Student: The target is an SH3 domain-containing protein: MNQYVVIKPHHSTYPDPITLKTGDKVIYGKEDTEYPNWIFCTSPSGKKGWVPKQILSQDKRPHFATVSEDYSAHELTVEAGETLTGLRQLNEWTFCRRDTGEEGWIPDSCIKKIT

The starting nanobody, numbered sequentially, is: QVQLVESGGALVQPGGSLRLSCAASGFISRIRAMRWYRQAPGKEREWVAGIFIGTGSTSYEDSVEGRFTISRDDARNTVYLQMNSLKPEDTAVYYCAARTFSPGRPAAFYWGQGTQVTVSS

A model of the two together, with the target as the first chain:
Amino acid sequence: MNQYVVIKPHHSTYPDPITLKTGDKVIYGKEDTEYPNWIFCTSPSGKKGWVPKQILSQDKRPHFATVSEDYSAHELTVEAGETLTGLRQLNEWTFCRRDTGEEGWIPDSCIKKIT
Amino acid sequence: QVQLVESGGALVQPGGSLRLSCAASGFISRIRAMRWYRQAPGKEREWVAGIFIGTGSTSYEDSVEGRFTISRDDARNTVYLQMNSLKPEDTAVYYCAARTFSPGRPAAFYWGQGTQVTVSS
Repeated sequence: MNQYVVIKPHHSTYPDPITLKTGDKVIYGKEDTEYPNWIFCTSPSGKKGWVPKQILSQDKRPHFATVSEDYSAHELTVEAGETLTGLRQLNEWTFCRRDTGEEGWIPDSCIKKIT
Repeated sequence: QVQLVESGGALVQPGGSLRLSCAASGFISRIRAMRWYRQAPGKEREWVAGIFIGTGSTSYEDSVEGRFTISRDDARNTVYLQMNSLKPEDTAVYYCAARTFSPGRPAAFYWGQGTQVTVSS
């Protein structure tokens, strides 16, 4: 696991983001026109959001996919100088954990690797 | 909740040079691309140049390629447009725009108020 320091602040401003469980079926929507590998999906509960293409397996039916790992679009609120543990990097975002155990996405541009 | 402030517009002679700045503030960590547009009198706003924050990749409209250069100062959250070999047809209000992206929300665009560039004898 990699350690990072926050070099630019990031604020989580979107309440109640999409969350998914392994095996969930989603409506597979459009890929972002400027940032590849982010797919706009609709969850079984009707929530919508961007999901990494890497965790989606398209079904034989068009417009549907199965989620291959648990996912939350939750973002961390962090200030410069905080240290974080990096858990998974996808598509220029890193899913991190702070010492309190809170987890969430941070843009790669806001963090720098320590180790 | 992104604010963009352009500066540097001026009156300049043909063949001259000018540097525009666009300073970003607010919730800027989600900005993934910054762009320049321009609008000449009586015409529609047109794209001029863009830069992707993550890769640093730049692109230009054909009529300005080779004369204009977009660049970024990460520490100041500022994007520049260096304009060389200016022509009367470059006369326009120049606008800065920013595109945001994050996993949990739709992409959004933000616009500055514009800065006037006039190329005239």

Tutor: All structures and outcomes here come from computer predictions, not laboratory measurements.

Student: What happens with Gly54 to Glu in the binder's CDR2 and Ser102 to His in CDR3?

Tutor: The pair ranks lower than the start and is dropped. Ser102 originally hydrogen-bonds to the target's Glu75 and rests against its Trp93, while Gly54 grazes its Glu92. Charge repulsion or crowding could be responsible, but the variant has no reliable pose, and neither change is isolated.

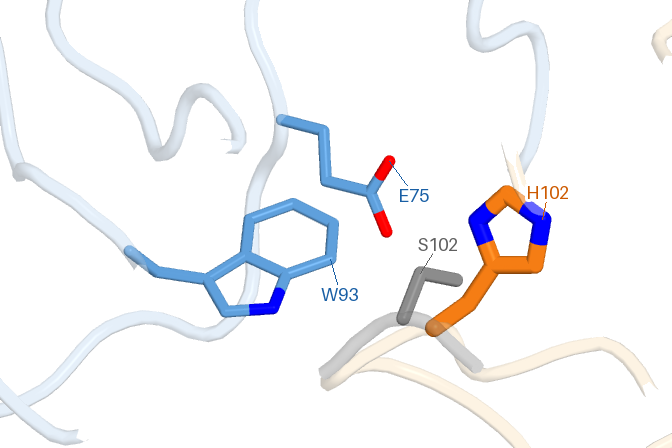
Ser102 to His near target Glu75 and Trp93, with the old side chain gray, the new one orange and target residues blue. Here and below, any dashes link polar atoms that lie close in one sampled model; the text counts only contacts that most of the models share.

Student: And Pro103 to Trp, in CDR3?

Tutor: That ranks far lower, so proline stays. It nestles among the target's Trp38, Ala73, Glu75, Trp93 and Trp105, with a backbone hydrogen bond to target Trp50. Tryptophan may be too large for this pocket, though its placement is uncertain.

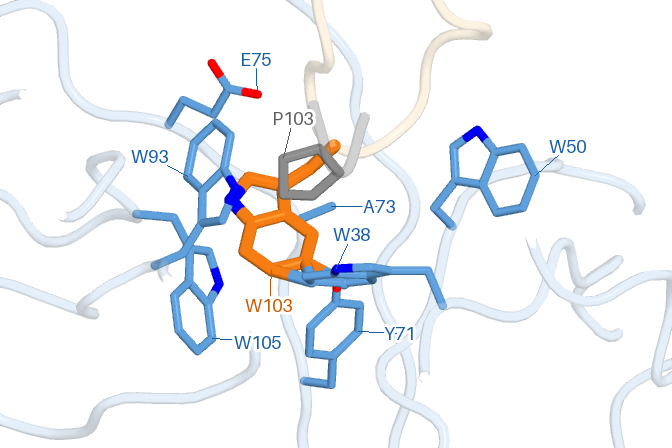
Pro103 to Trp among target Trp38, Trp93 and Trp105.

Student: What about Arg32 to Phe in CDR1, with Ser102 to Pro?

Tutor: This also ranks far below the start, with no trustworthy pose. Arg32 lies against target Tyr35, forms a salt bridge with target Glu92 and hydrogen-bonds to target Ser109. Phenylalanine cannot make those polar contacts, and proline removes serine's hydroxyl while constraining the loop. Either change could matter.

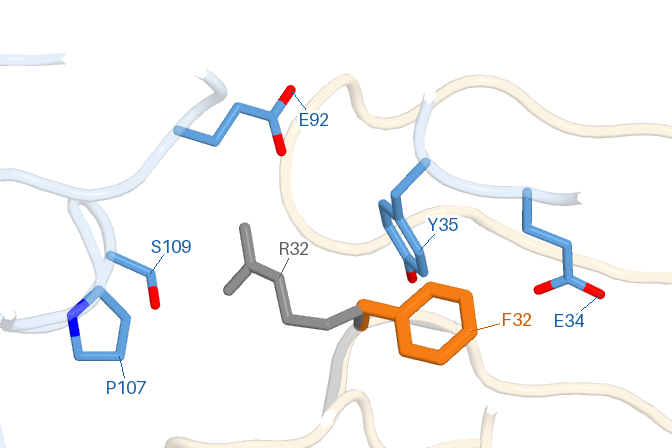
Arg32 to Phe, overlaid on the earlier pose, near target Tyr35, Glu92 and Ser109.

Student: How does Thr55 to Val in CDR2 fare?

Tutor: It ranks about the same, and threonine is retained. Both residues only brush the target's Glu92, so the hydroxyl seems to contribute little.

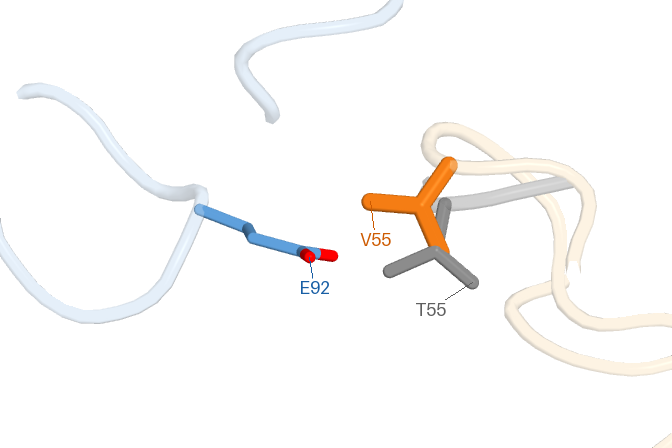
Thr55 to Val beside target Glu92.

Student: Suppose Arg32 to Phe comes with Ala107 to Ile, in CDR3?

Tutor: That ranks far higher and becomes the best design so far. Phe32 gives up arginine's polar bonds and lies against the target's Glu34 and Tyr35. Where Ala107 scarcely reaches target Trp50, Ile107 presses against it and target Asp32. Better nonpolar packing may outweigh the lost bonds and some lost CDR3 contacts, but neither change can take the credit alone.

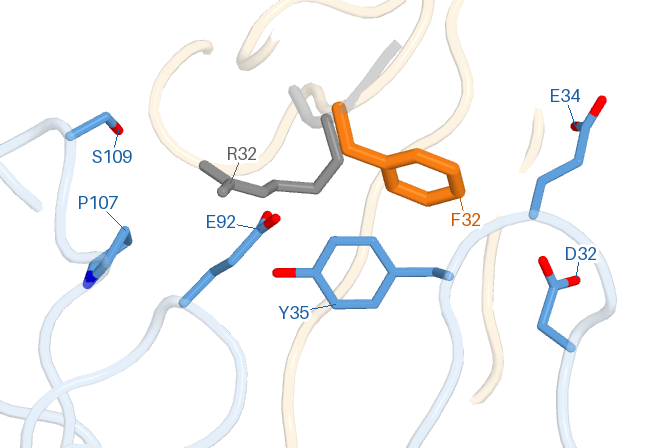
Arg32 to Phe near target Glu34, Tyr35 and Glu92.

Student: On that design, what do Arg30 to Phe in CDR1 and Ser102 to Ile do?

Tutor: They rank much lower and are discarded. Arg30 touches target His10 and bonds to the backbone of target His11, and both original residues make polar contacts with target Glu75. Two hydrophobic replacements might leave that carboxylate without partners, but there is no dependable pose to show it.

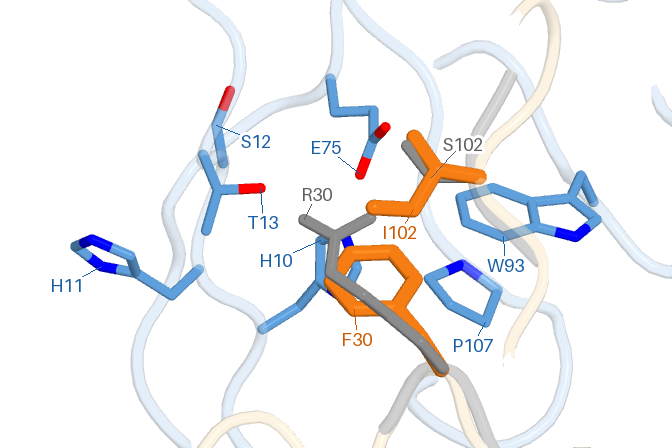
Arg30 to Phe and Ser102 to Ile, overlaid on the earlier pose, near target His10, His11 and Glu75.

Student: And Arg30 to Ser by itself?

Tutor: The rank is essentially unchanged, and Arg30 stays. Serine loses the salt bridge and only skims the target's His10 and Trp93. Elsewhere, binder Ser102 regains contact with that tryptophan, and binder Pro106 leaves target Phe40. Arginine's contacts look important, yet appear dispensable here.

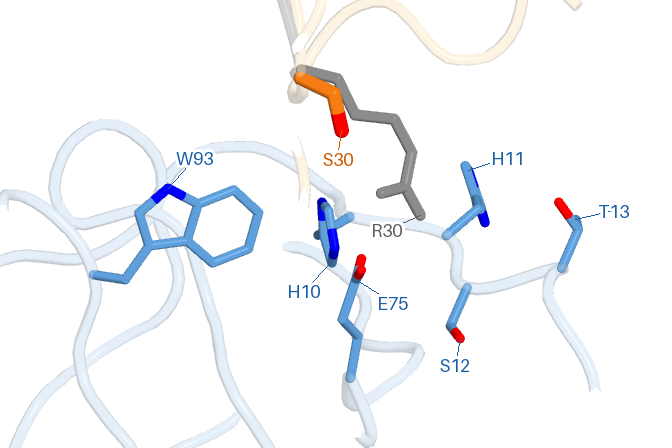
Arg30 to Ser near target His10, Glu75 and Trp93.

Student: What about Phe27 to Thr in CDR1 with Arg99 to Asn in CDR3?

Tutor: Together they rank far lower than the best design so far. Phe27 covers the target's His11 and Thr13, while Arg99 forms salt bridges with its Asp32 and Glu34. The variant cannot be placed reliably, and losing the ring, the charge or both could explain the drop.

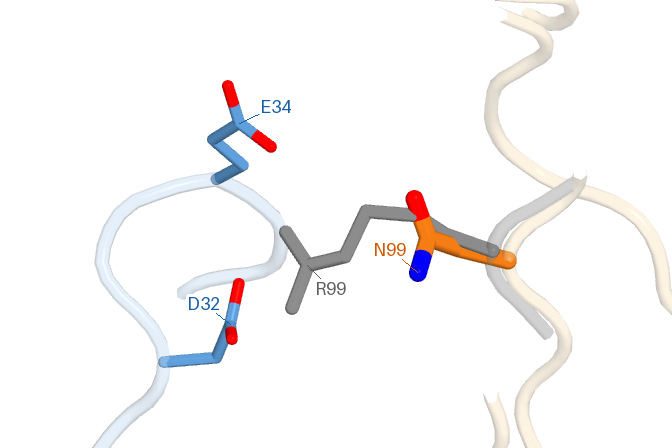
Arg99 to Asn, overlaid on the earlier pose, beside target Asp32 and Glu34.

Student: How does Phe101 to Leu in CDR3 compare?

Tutor: It ranks far lower. Phe101 sits in an aromatic cluster formed by the target's Tyr35, Trp38, Trp50 and Trp93. Leucine is hydrophobic too, but smaller and not flat, so it probably fits those rings poorly. Its own pose is uncertain.

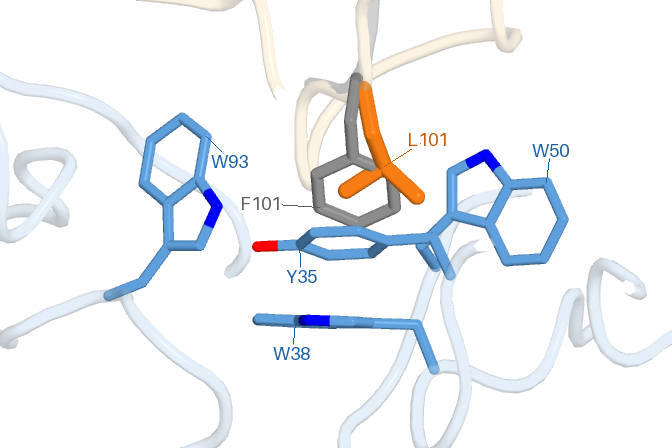
Phe101 to Leu among target Tyr35, Trp38, Trp50 and Trp93.

Student: And Phe101 to Met?

Tutor: Methionine ranks lower, so Phe101 remains. It reaches the same target residues, and the contacts alone don't explain the result. A rigid aromatic ring may suit the cluster better than a flexible chain.

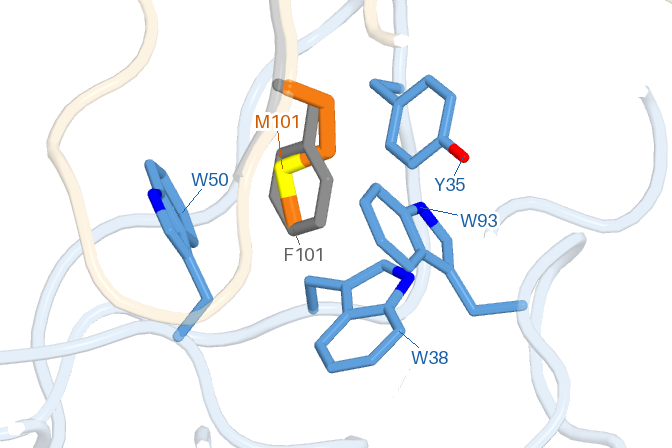
Phe101 to Met among target Tyr35, Trp38, Trp50 and Trp93.

Student: What does Phe32 to Met do in CDR1?

Tutor: It lowers the rank and isn't kept. Met32 still touches target Tyr35 but loses target Glu34, against which binder Arg99 now settles. Phenylalanine's broad face seems to cover this patch better.

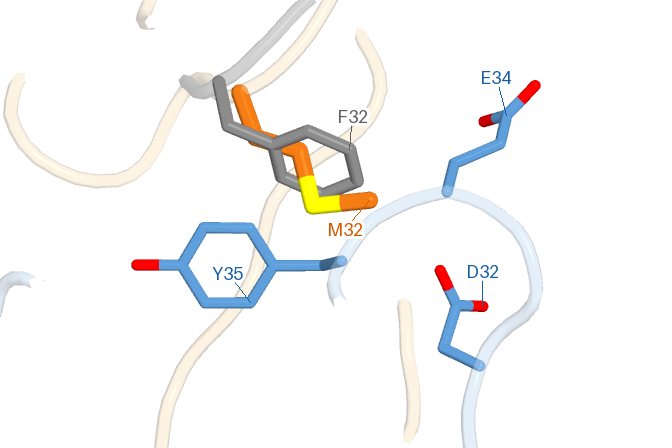
Phe32 to Met near target Glu34 and Tyr35.

Student: How about Phe27 to Ser together with Phe101 to Ile?

Tutor: That combination ranks far lower. Ser27 loses the target's His11 and Thr13 and finds no stable partner. Ile101 keeps the target's Tyr35 and Trp38 but loses its Trp50 and Trp93. Packing thins at both sites, so the cost can't be assigned to just one.

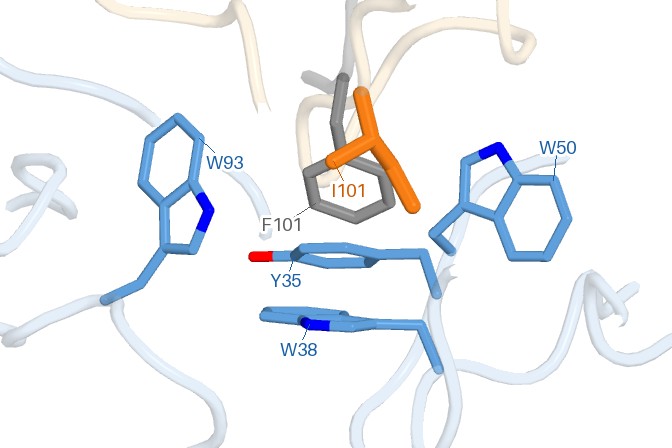
Phe101 to Ile with target Tyr35, Trp38, Trp50 and Trp93.

Student: And Pro106 to Glu, in CDR3?

Tutor: It ranks about level with the best design so far, which keeps proline. Glutamate preserves the contact with target Phe40 and adds a salt bridge to target Lys30. The cost of drawing charges away from water may cancel that gain.

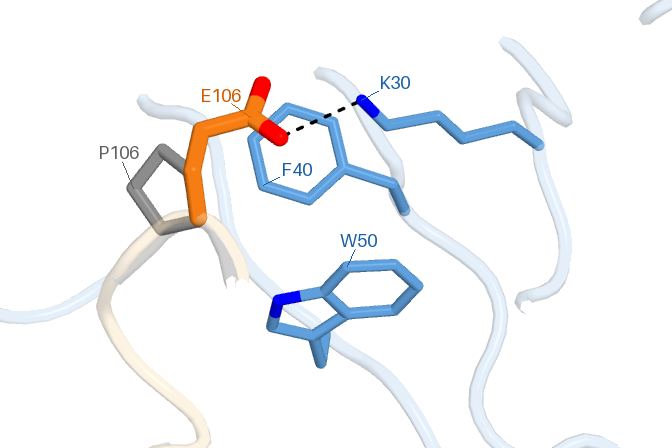
Pro106 to Glu near target Lys30 and Phe40.

Student: What comes of Ser29 to Arg, in CDR1?

Tutor: The design ranks lower, so serine stays. Its hydrogen bond to target His10 disappears, as does binder Arg30's packing there. Arg29 instead lies against the target's Cys110 and Lys8, where the neighboring positive charge probably repels it.

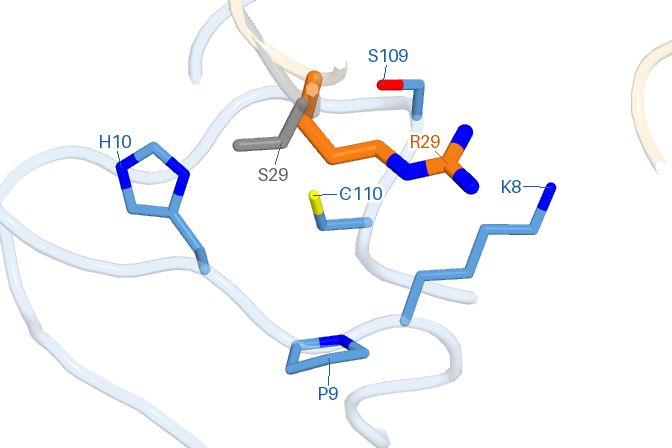
Ser29 to Arg near target Lys8, His10 and Cys110.

Student: What about Pro103 to Phe, in CDR3?

Tutor: This ranks higher and is carried forward. Phe103 keeps proline's pocket contacts and the backbone bond to target Trp50, and adds a hydrogen bond from its backbone to target Glu75. Binder Arg30 and Ser102 gain hydrogen bonds to target Thr13 and Trp50 respectively, though binder Phe32 loses target Glu34. Given the tryptophan round, the pocket seems to welcome a single ring but not a larger, fused one.

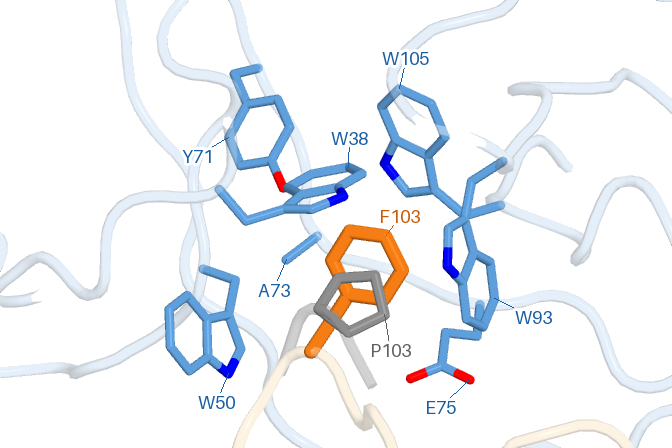
Pro103 to Phe among target Trp38, Glu75, Trp93 and Trp105.

Student: From there, how do Phe32 to Arg and Ile107 to Asp fare?

Tutor: They rank far lower, without a reliable pose, and are dropped. The changes remove the ring against target Tyr35 and the hydrophobic side chain against target Asp32 and Trp50. Asp107 might also be repelled by that aspartate, but this round doesn't separate the effects.

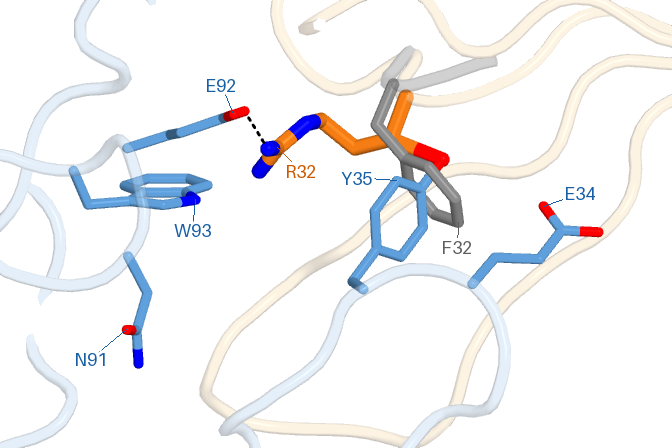
Phe32 to Arg near target Glu34, Tyr35 and Glu92.

Student: And Ser102 to Gly, in CDR3?

Tutor: Glycine ranks far lower. In the best design so far, Ser102 bonds to target Trp50 through its backbone, which glycine could also do, so that contact doesn't explain the fall. The pose is uncertain, but extra flexibility may unsettle the loop between binder Phe101 and Phe103.

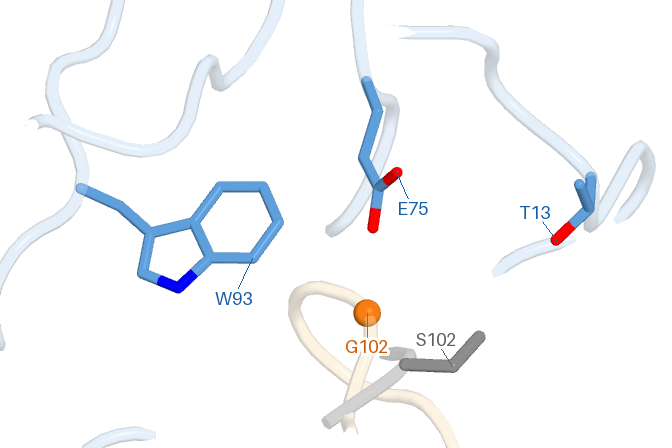
Ser102 to Gly near target Thr13, Glu75 and Trp93.

Student: Which design is best overall?

Tutor: The one carrying Arg32 to Phe, Pro103 to Phe and Ala107 to Ile, which ranks far higher than the start: QVQLVESGGALVQPGGSLRLSCAASGFISRIFAMRWYRQAPGKEREWVAGIFIGTGSTSYEDSVEGRFTISRDDARNTVYLQMNSLKPEDTAVYYCAARTFSFGRPIAFYWGQGTQVTVSS

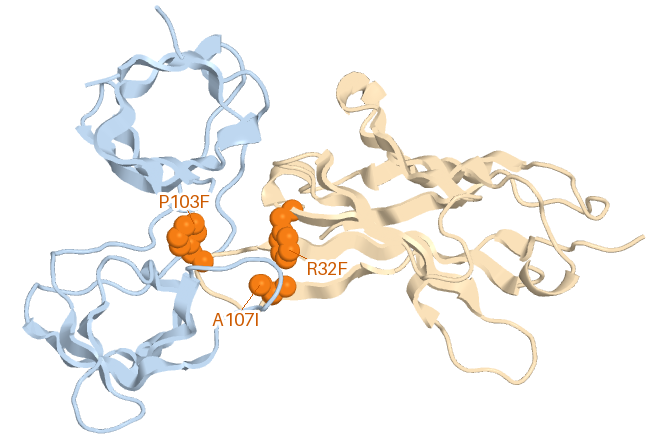
The final complex, with the target pale blue, the binder pale orange and side chains that differ from the start as orange spheres.

Student: So what does this target want from a binder?

Tutor: The predictions favor a CDR3 that fits the target's tryptophan-rich surface, with phenylalanine at binder positions 101 and 103 and serine between them. They also favor Phe32 against target Tyr35, together with hydrophobic Ile107 against target Trp50. The binder's aromatic Phe27 and its positive Arg99, facing target Asp32 and Glu34, look worth keeping, though the evidence comes only from paired changes. Binder positions 30, 55 and 106 show some tolerance.

For predicted binding, avoid non-aromatic replacements at binder position 101, tryptophan at 103, methionine at 32 and arginine at 29, near target Lys8. Leave Ser102 in place too: every variant replacing it ranks lower, although only glycine is tried alone.